# A minibinder against a Rhodospirillales protein phosphatase

The site on this protein phosphatase sets nonpolar helix and strand surfaces beside arginines and open backbone. The problem for a 68-residue binder is to cover the greasy parts while leaving the polar groups with partners, whether protein or water.

Target sequence: MALPQDPASLNAAAAWQPDLILTLMTVDEIAAKGVTNAVTDVAKLVTDWRHAPIIDYGVPGPAFEAAWPALSTDLHQLIDDGKRVLIHCHGGIGRSGLISARLLVDRGLSPAAAVAAVRSVRPGAIETAEQEHSLTAYAAQK

Starting binder: SPNKGIARLLYLIFPILILNNGEKARLETEEEAFERFERAVREFADDPAEIERALRESREFLEIFYSQ

Predicted structure:
Amino acid sequence: MALPQDPASLNAAAAWQPDLILTLMTVDEIAAKGVTNAVTDVAKLVTDWRHAPIIDYGVPGPAFEAAWPALSTDLHQLIDDGKRVLIHCHGGIGRSGLISARLLVDRGLSPAAAVAAVRSVRPGAIETAEQEHSLTAYAAQK
Amino acid sequence: SPNKGIARLLYLIFPILILNNGEKARLETEEEAFERFERAVREFADDPAEIERALRESREFLEIFYSQ
């Protein structure tokens, strides 16, 4: 999702009662955009806050990939348990869409079907061809 | 089944749509938002119990969001 920056958006996120929040924004991005307080307010909605940064308009880097096996195991367990996971970046369409599509690929959708599914729920999700290609590469490693 | 939990995953994505499209979501009615989500879930998910749960939970969330 987009980073909530107004009271209504933050209240809607709180009312949804997430069990885990995954923040995909880098520390440098948070500082440059002046949204430290907004990110702090989001993190306070849960006890289980995770930070797995991806560069804006980018794809998962080596640090993300190193953390992903344990992170994805925890996410899939929460989903199987009927728990709520909130995944956000700044704009909520590129990086959040890409990671949502990864989870669908893990559940057996092809890369093309995962992109179509995310885009049917969020028009314009997954902003770049590099992000789409990273999903295809990810599926090939399964 | 490798496709288990697709409806549940799509429901996790759904709040992302509403919160991401603050201005666009305000132009969309509650029923239009629900119908878009329903079409997505019925197209990509295959477990009827998971579909029913996802649709019920999305209506509950939409009632909260559109009441604000």

All structures and outcomes here are computed predictions, untested by experiment.

## Helix contacts and the polar rim

Swapping in Arg53→Ile is predicted to leave the binder about as good as the starting design, which remains the current lead. Arg53, in the third helix, hydrogen-bonds to the backbone of target Gly82. Isoleucine cannot do so and finds no lasting contact, which suggests the bond is dispensable.

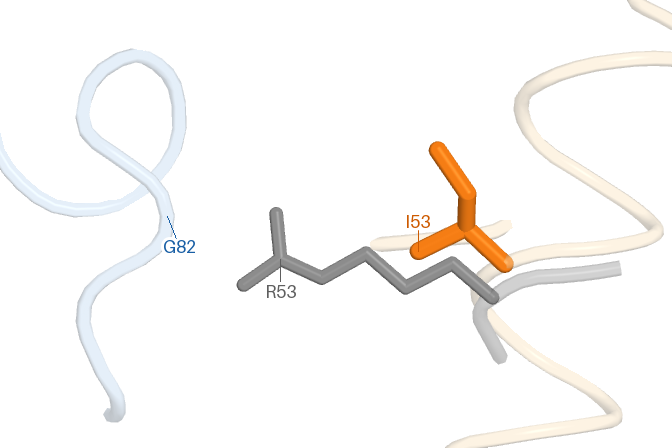
Arg53→Ile near target Gly82, with the old side chain gray, the new one orange and target residues blue. Dashes in these pictures mark polar contacts in a single prediction; some don't hold up in repeat predictions, and the text doesn't count them.

For the mutant with Ile16→Gly and Ala40→Val, predicted binding is far weaker than the current lead's. Ile16 in the first helix rests on target Met1, and Ala40 in the second on target Ser120; the mutant cannot be placed reliably. Glycine removes packing and loosens helices, while valine may crowd a close fit. Either could be responsible.

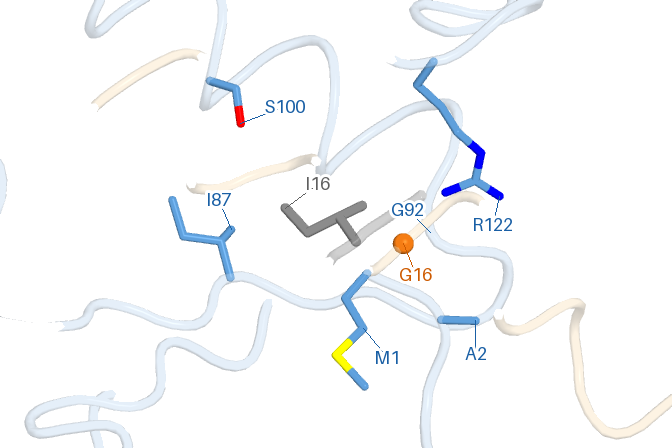
Ile16→Gly with target Met1, Ile87 and Ser100.

Asn3→Glu with Asn21→Ala gives similar predicted affinity. Asn3, in the opening loop, only grazes target Arg107, Gly108 and Leu109, and glutamate forms no lasting contact despite the nearby positive charge. First-helix position 21 stays unengaged with either residue.

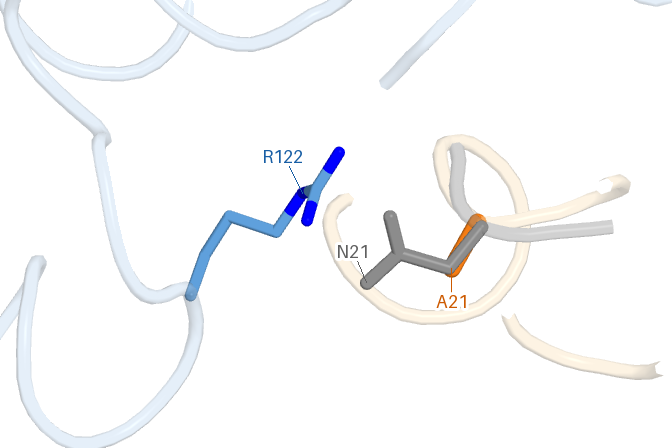
Asn21→Ala with target Arg122.

With Phe44→Leu, the binder is expected to bind less strongly. The second-helix ring covers target Ala116 and Ala117, whereas leucine keeps only Ala117. Some contacts appear elsewhere, but binder Ile6 loses target Leu104. The flat alanine patch may suit a broad ring better.

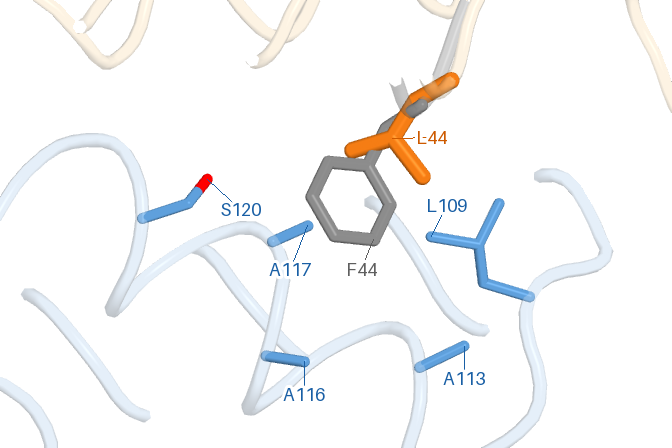
Phe44→Leu with target Ala116 and Ala117.

Swapping in Leu12→Lys leaves a weaker binder in the prediction. Leu12, in the first helix, nestles against target Trp16, Ile79, Arg84 and Val85; lysine only brushes Trp16 and Val85, and packing further along the helix slips. A positive charge probably sits badly in a greasy pocket bordered by arginine.

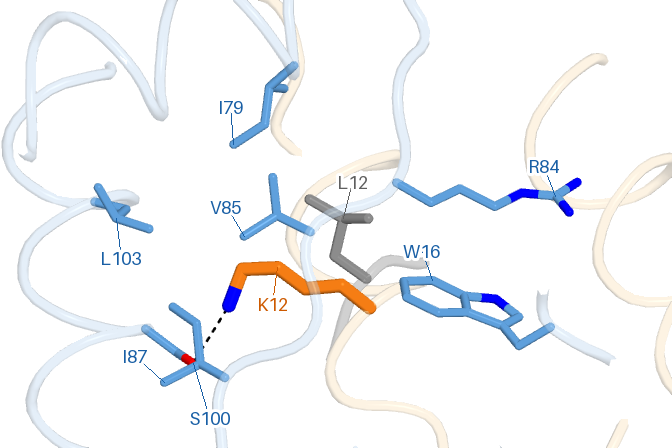
Leu12→Lys with target Trp16, Ile79, Arg84 and Val85.

The mutant carrying Ile6→Gln and Glu57→Gln has far weaker predicted binding. Ile6 starts the first helix against target Leu104, Arg107 and Leu109, while third-helix Glu57 forms a salt bridge with target Arg84. No dependable binding arrangement emerges. One swap makes a greasy contact polar and the other removes a charge, and this mutant cannot separate them.

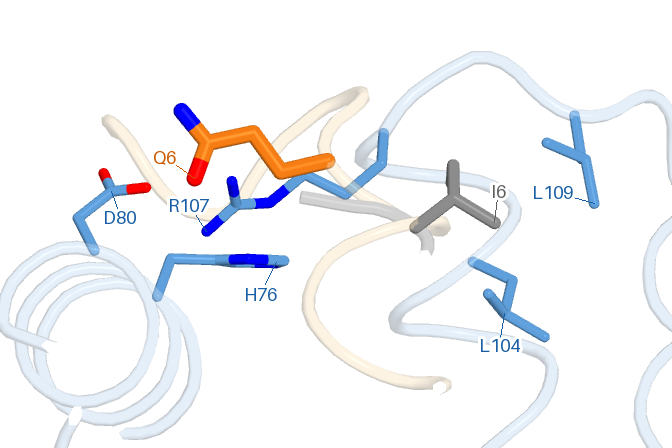
Ile6→Gln, overlaid on the earlier design's pose, with target Leu104, Arg107 and Leu109.

Lys4→Gln with Phe44→Ile lowers predicted affinity. Loop position 4 keeps its backbone hydrogen bond to target Arg107. Ile44 retains target Ala117 but trades Ala116 for Leu109, and binder Arg53 loses its hydrogen bond. The resemblance to the leucine mutant points to the missing ring, though Gln4 may contribute.

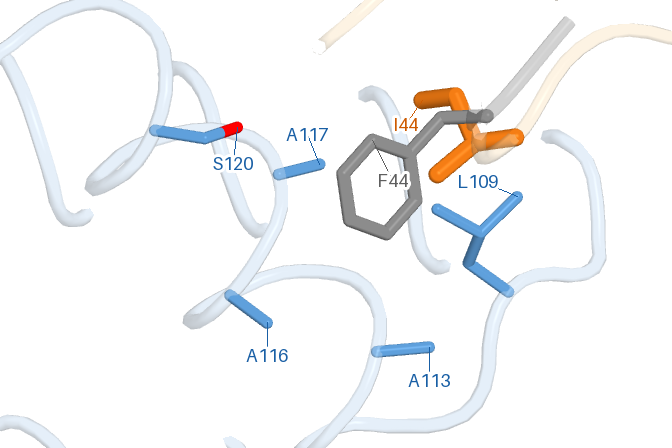
Phe44→Ile with target Leu109, Ala116 and Ala117.

If the binder takes Leu10→Met and Arg53→Glu, it is predicted to bind more strongly, and this mutant becomes the current lead. Leu10 in the first helix packs against target Ala117, whereas methionine only skims Ala117, Ser120 and Val121. Glu53 gives up the bond to target Gly82, and binder Leu17 loses target Val121. These contacts do not explain the gain, and neither swap can be credited alone.

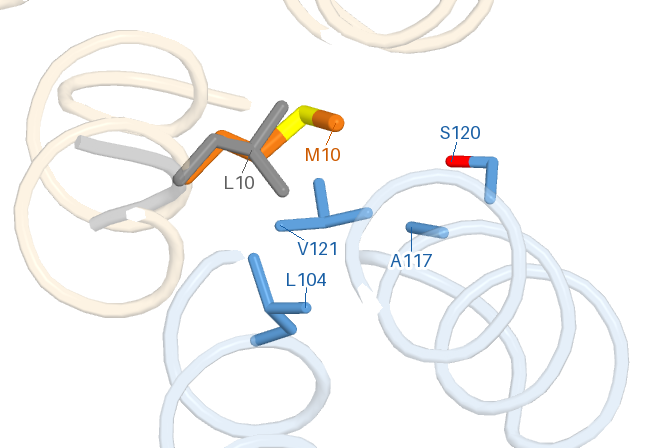
Leu10→Met with target Ala117, Ser120 and Val121.

## Around target Arg107 and Arg84

Swapping in Asn3→Val is expected to weaken binding. Valine packs against target Arg107, which asparagine only grazed, so the added contact does not account for the loss. Asparagine may simply suit the loop's shape or exposure better.

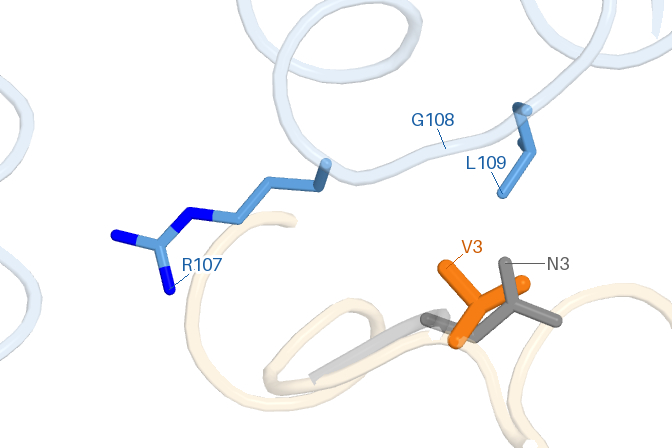
Asn3→Val with target Arg107, Gly108 and Leu109.

For Asn21→Asp with Glu57→Leu, predicted binding is on par with the current lead, which stays. Asp21 replaces glancing contacts near the target's N-terminus with a hydrogen bond to its Ser9. Leu57 drops the salt bridge to target Arg84, and several first-helix contacts fade. The bridge looks expendable, although the new bond could mask its loss.

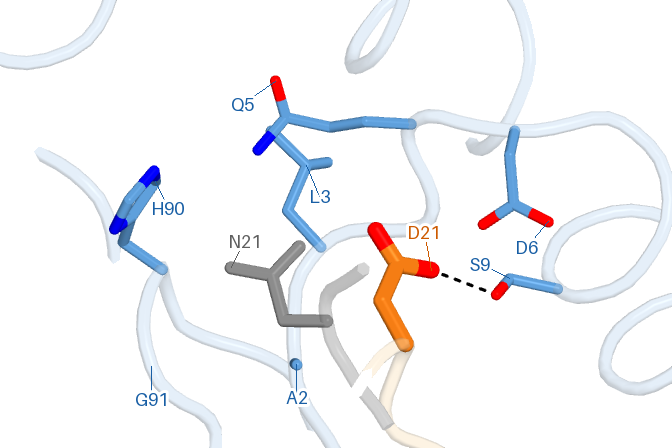
Asn21→Asp with target Ala2, Leu3, Gln5 and Ser9.

Asn3→Tyr with Leu9→Phe gives far lower predicted affinity. Tyr3 only brushes target Arg107. In the first helix, Phe9 keeps leucine's contacts with target Ile79, Leu103 and Arg107 but loses Leu104. Binder Tyr11 also loses its hydrogen bond to target Trp16, and binder Leu12 its packing there. The bulkier ring may displace the helix, but Tyr3 could share the blame.

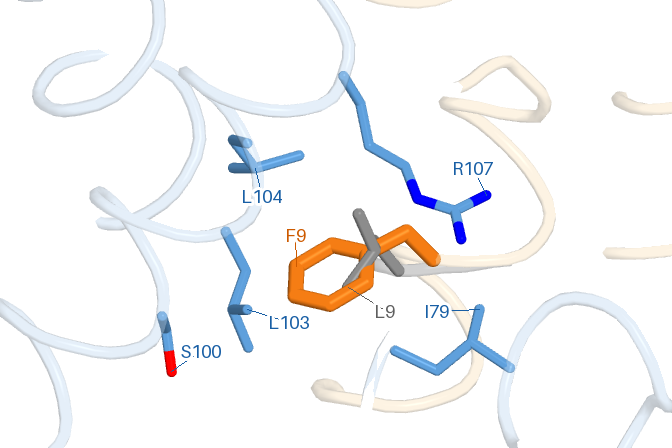
Leu9→Phe with target Ile79, Leu103, Leu104 and Arg107.

## The first helix and the adjoining alanine patch

With Pro15→Val, the binder is predicted to bind far more strongly, and this mutant takes over as the current lead. Both residues lie against target Trp16, but the neighbors shift. Binder Ile13 trades target Val121 for Val118, binder Leu17 gains target Ile93 and Ser96, and binder Arg8 and Leu9 leave target Ile79. Proline lacks the backbone NH needed mid-helix, so restoring it plausibly lets the helix seat better.

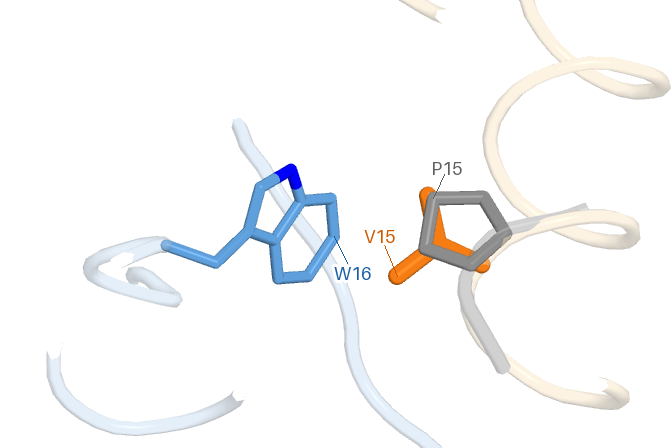
Pro15→Val with target Trp16.

Swapping in Tyr11→Trp and Leu17→Lys leaves a far weaker binder in the prediction. Trp11 packs against target Trp16 and Arg84 but lacks tyrosine's hydrogen bond to Trp16. Leu17 fits against target Ile93, Ser96 and Arg122, whereas lysine only skims Val121 and Arg122. Binder Ile13 and Ile16 lose packing too. Both the missing bond and a positive charge beside arginine are plausible causes.

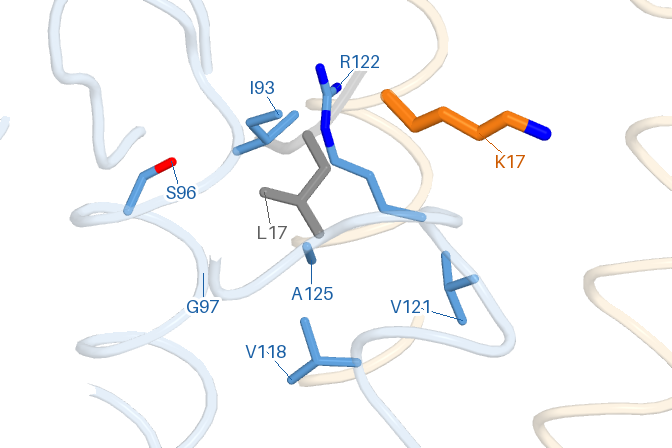
Leu17→Lys with target Ile93, Ser96, Val121 and Arg122.

For Phe44→Tyr, predicted binding matches the current lead, and the swap is not kept. Tyrosine covers target Ala116 and Ala117 as phenylalanine does. Set beside the leucine and isoleucine mutants, this suggests the ring is what matters.

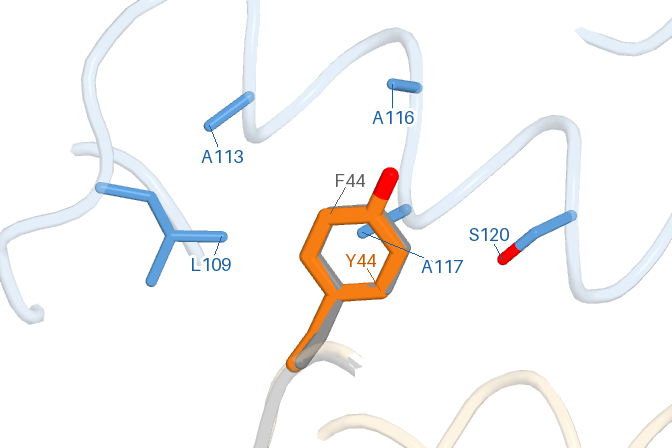
Phe44→Tyr with target Ala116 and Ala117.

Ile16→Leu lowers predicted affinity. In the current lead, Ile16 lies on target strand residues Leu86 and Ile87; leucine keeps Leu86 but exchanges Ile87 for Ser96. Binder Leu17 loses target Ile93 and Ser96, and binder Arg8 approaches the like-charged target Arg84. Moving the side chain's branch point seems enough to unsettle the helix.

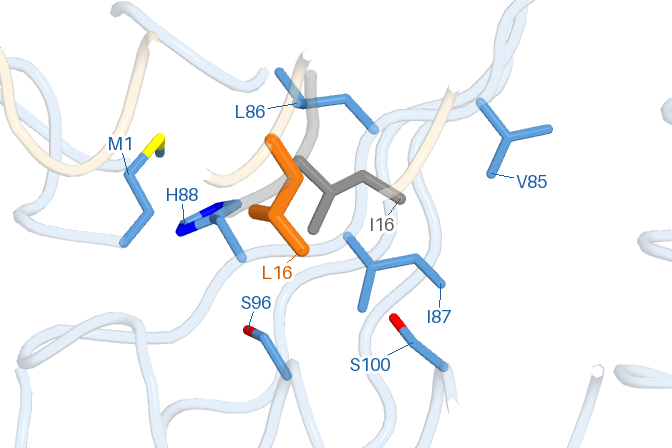
Ile16→Leu with target Leu86, Ile87 and Ser96.

If Ile16→Leu is paired with Arg36→Trp, the binder is expected to bind less strongly. Leu16 here touches target Met1, Leu86 and Ile87. In the second helix, Trp36 removes arginine's charge from beside target Arg122, keeps the contacts with target Val121 and Pro123, and adds a hydrogen bond to the backbone of target Ser120. Yet binder Leu17 again loses target Ile93 and Ser96, so the leucine swap may be enough to explain the decline.

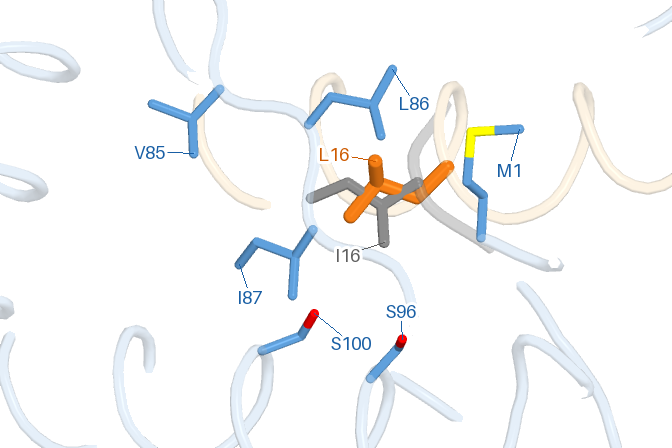
Ile16→Leu in the double mutant, with target Met1, Leu86 and Ile87.

## The design and its site

The best design carries Leu10→Met, Pro15→Val and Arg53→Glu. It is predicted to bind far more strongly than the starting design, with a confidently modelled interface.

Final binder: SPNKGIARLMYLIFVILILNNGEKARLETEEEAFERFERAVREFADDPAEIEEALRESREFLEIFYSQ

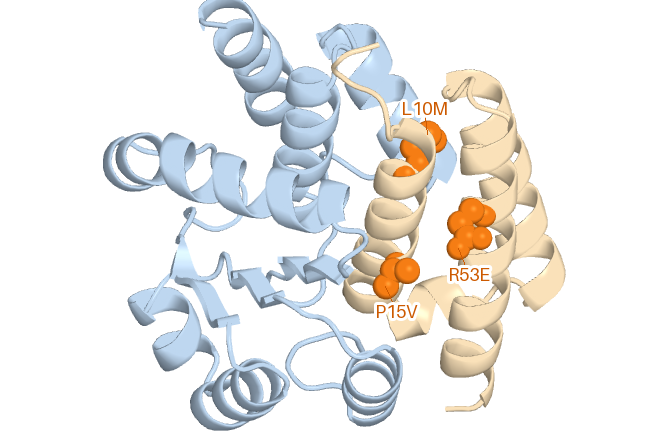
The final complex, with the target pale blue, the binder pale orange and changed side chains as orange spheres.

The predictions favor a first helix with valine rather than proline at position 15 and a closely fitted aliphatic face. Binder Leu12 belongs against target Trp16 and Ile79, and binder Ile16 against target Leu86 and Ile87. Binder Ile6, Leu9 and Ile13 gather around target Leu104, binder Leu17 meets target Ile93, and binder Tyr11 hydrogen-bonds to target Trp16, though these positions either change only in paired swaps or go untested. Binder position 44 favors phenylalanine or tyrosine over target Ala116 and Ala117.

The polar contacts from binder positions 53 and 57 appear negotiable. The predictions argue against lysine at 12, leucine at 16, valine at 3 and aliphatic replacements at 44, and more tentatively against polar or bulkier residues on the first helix's packed face.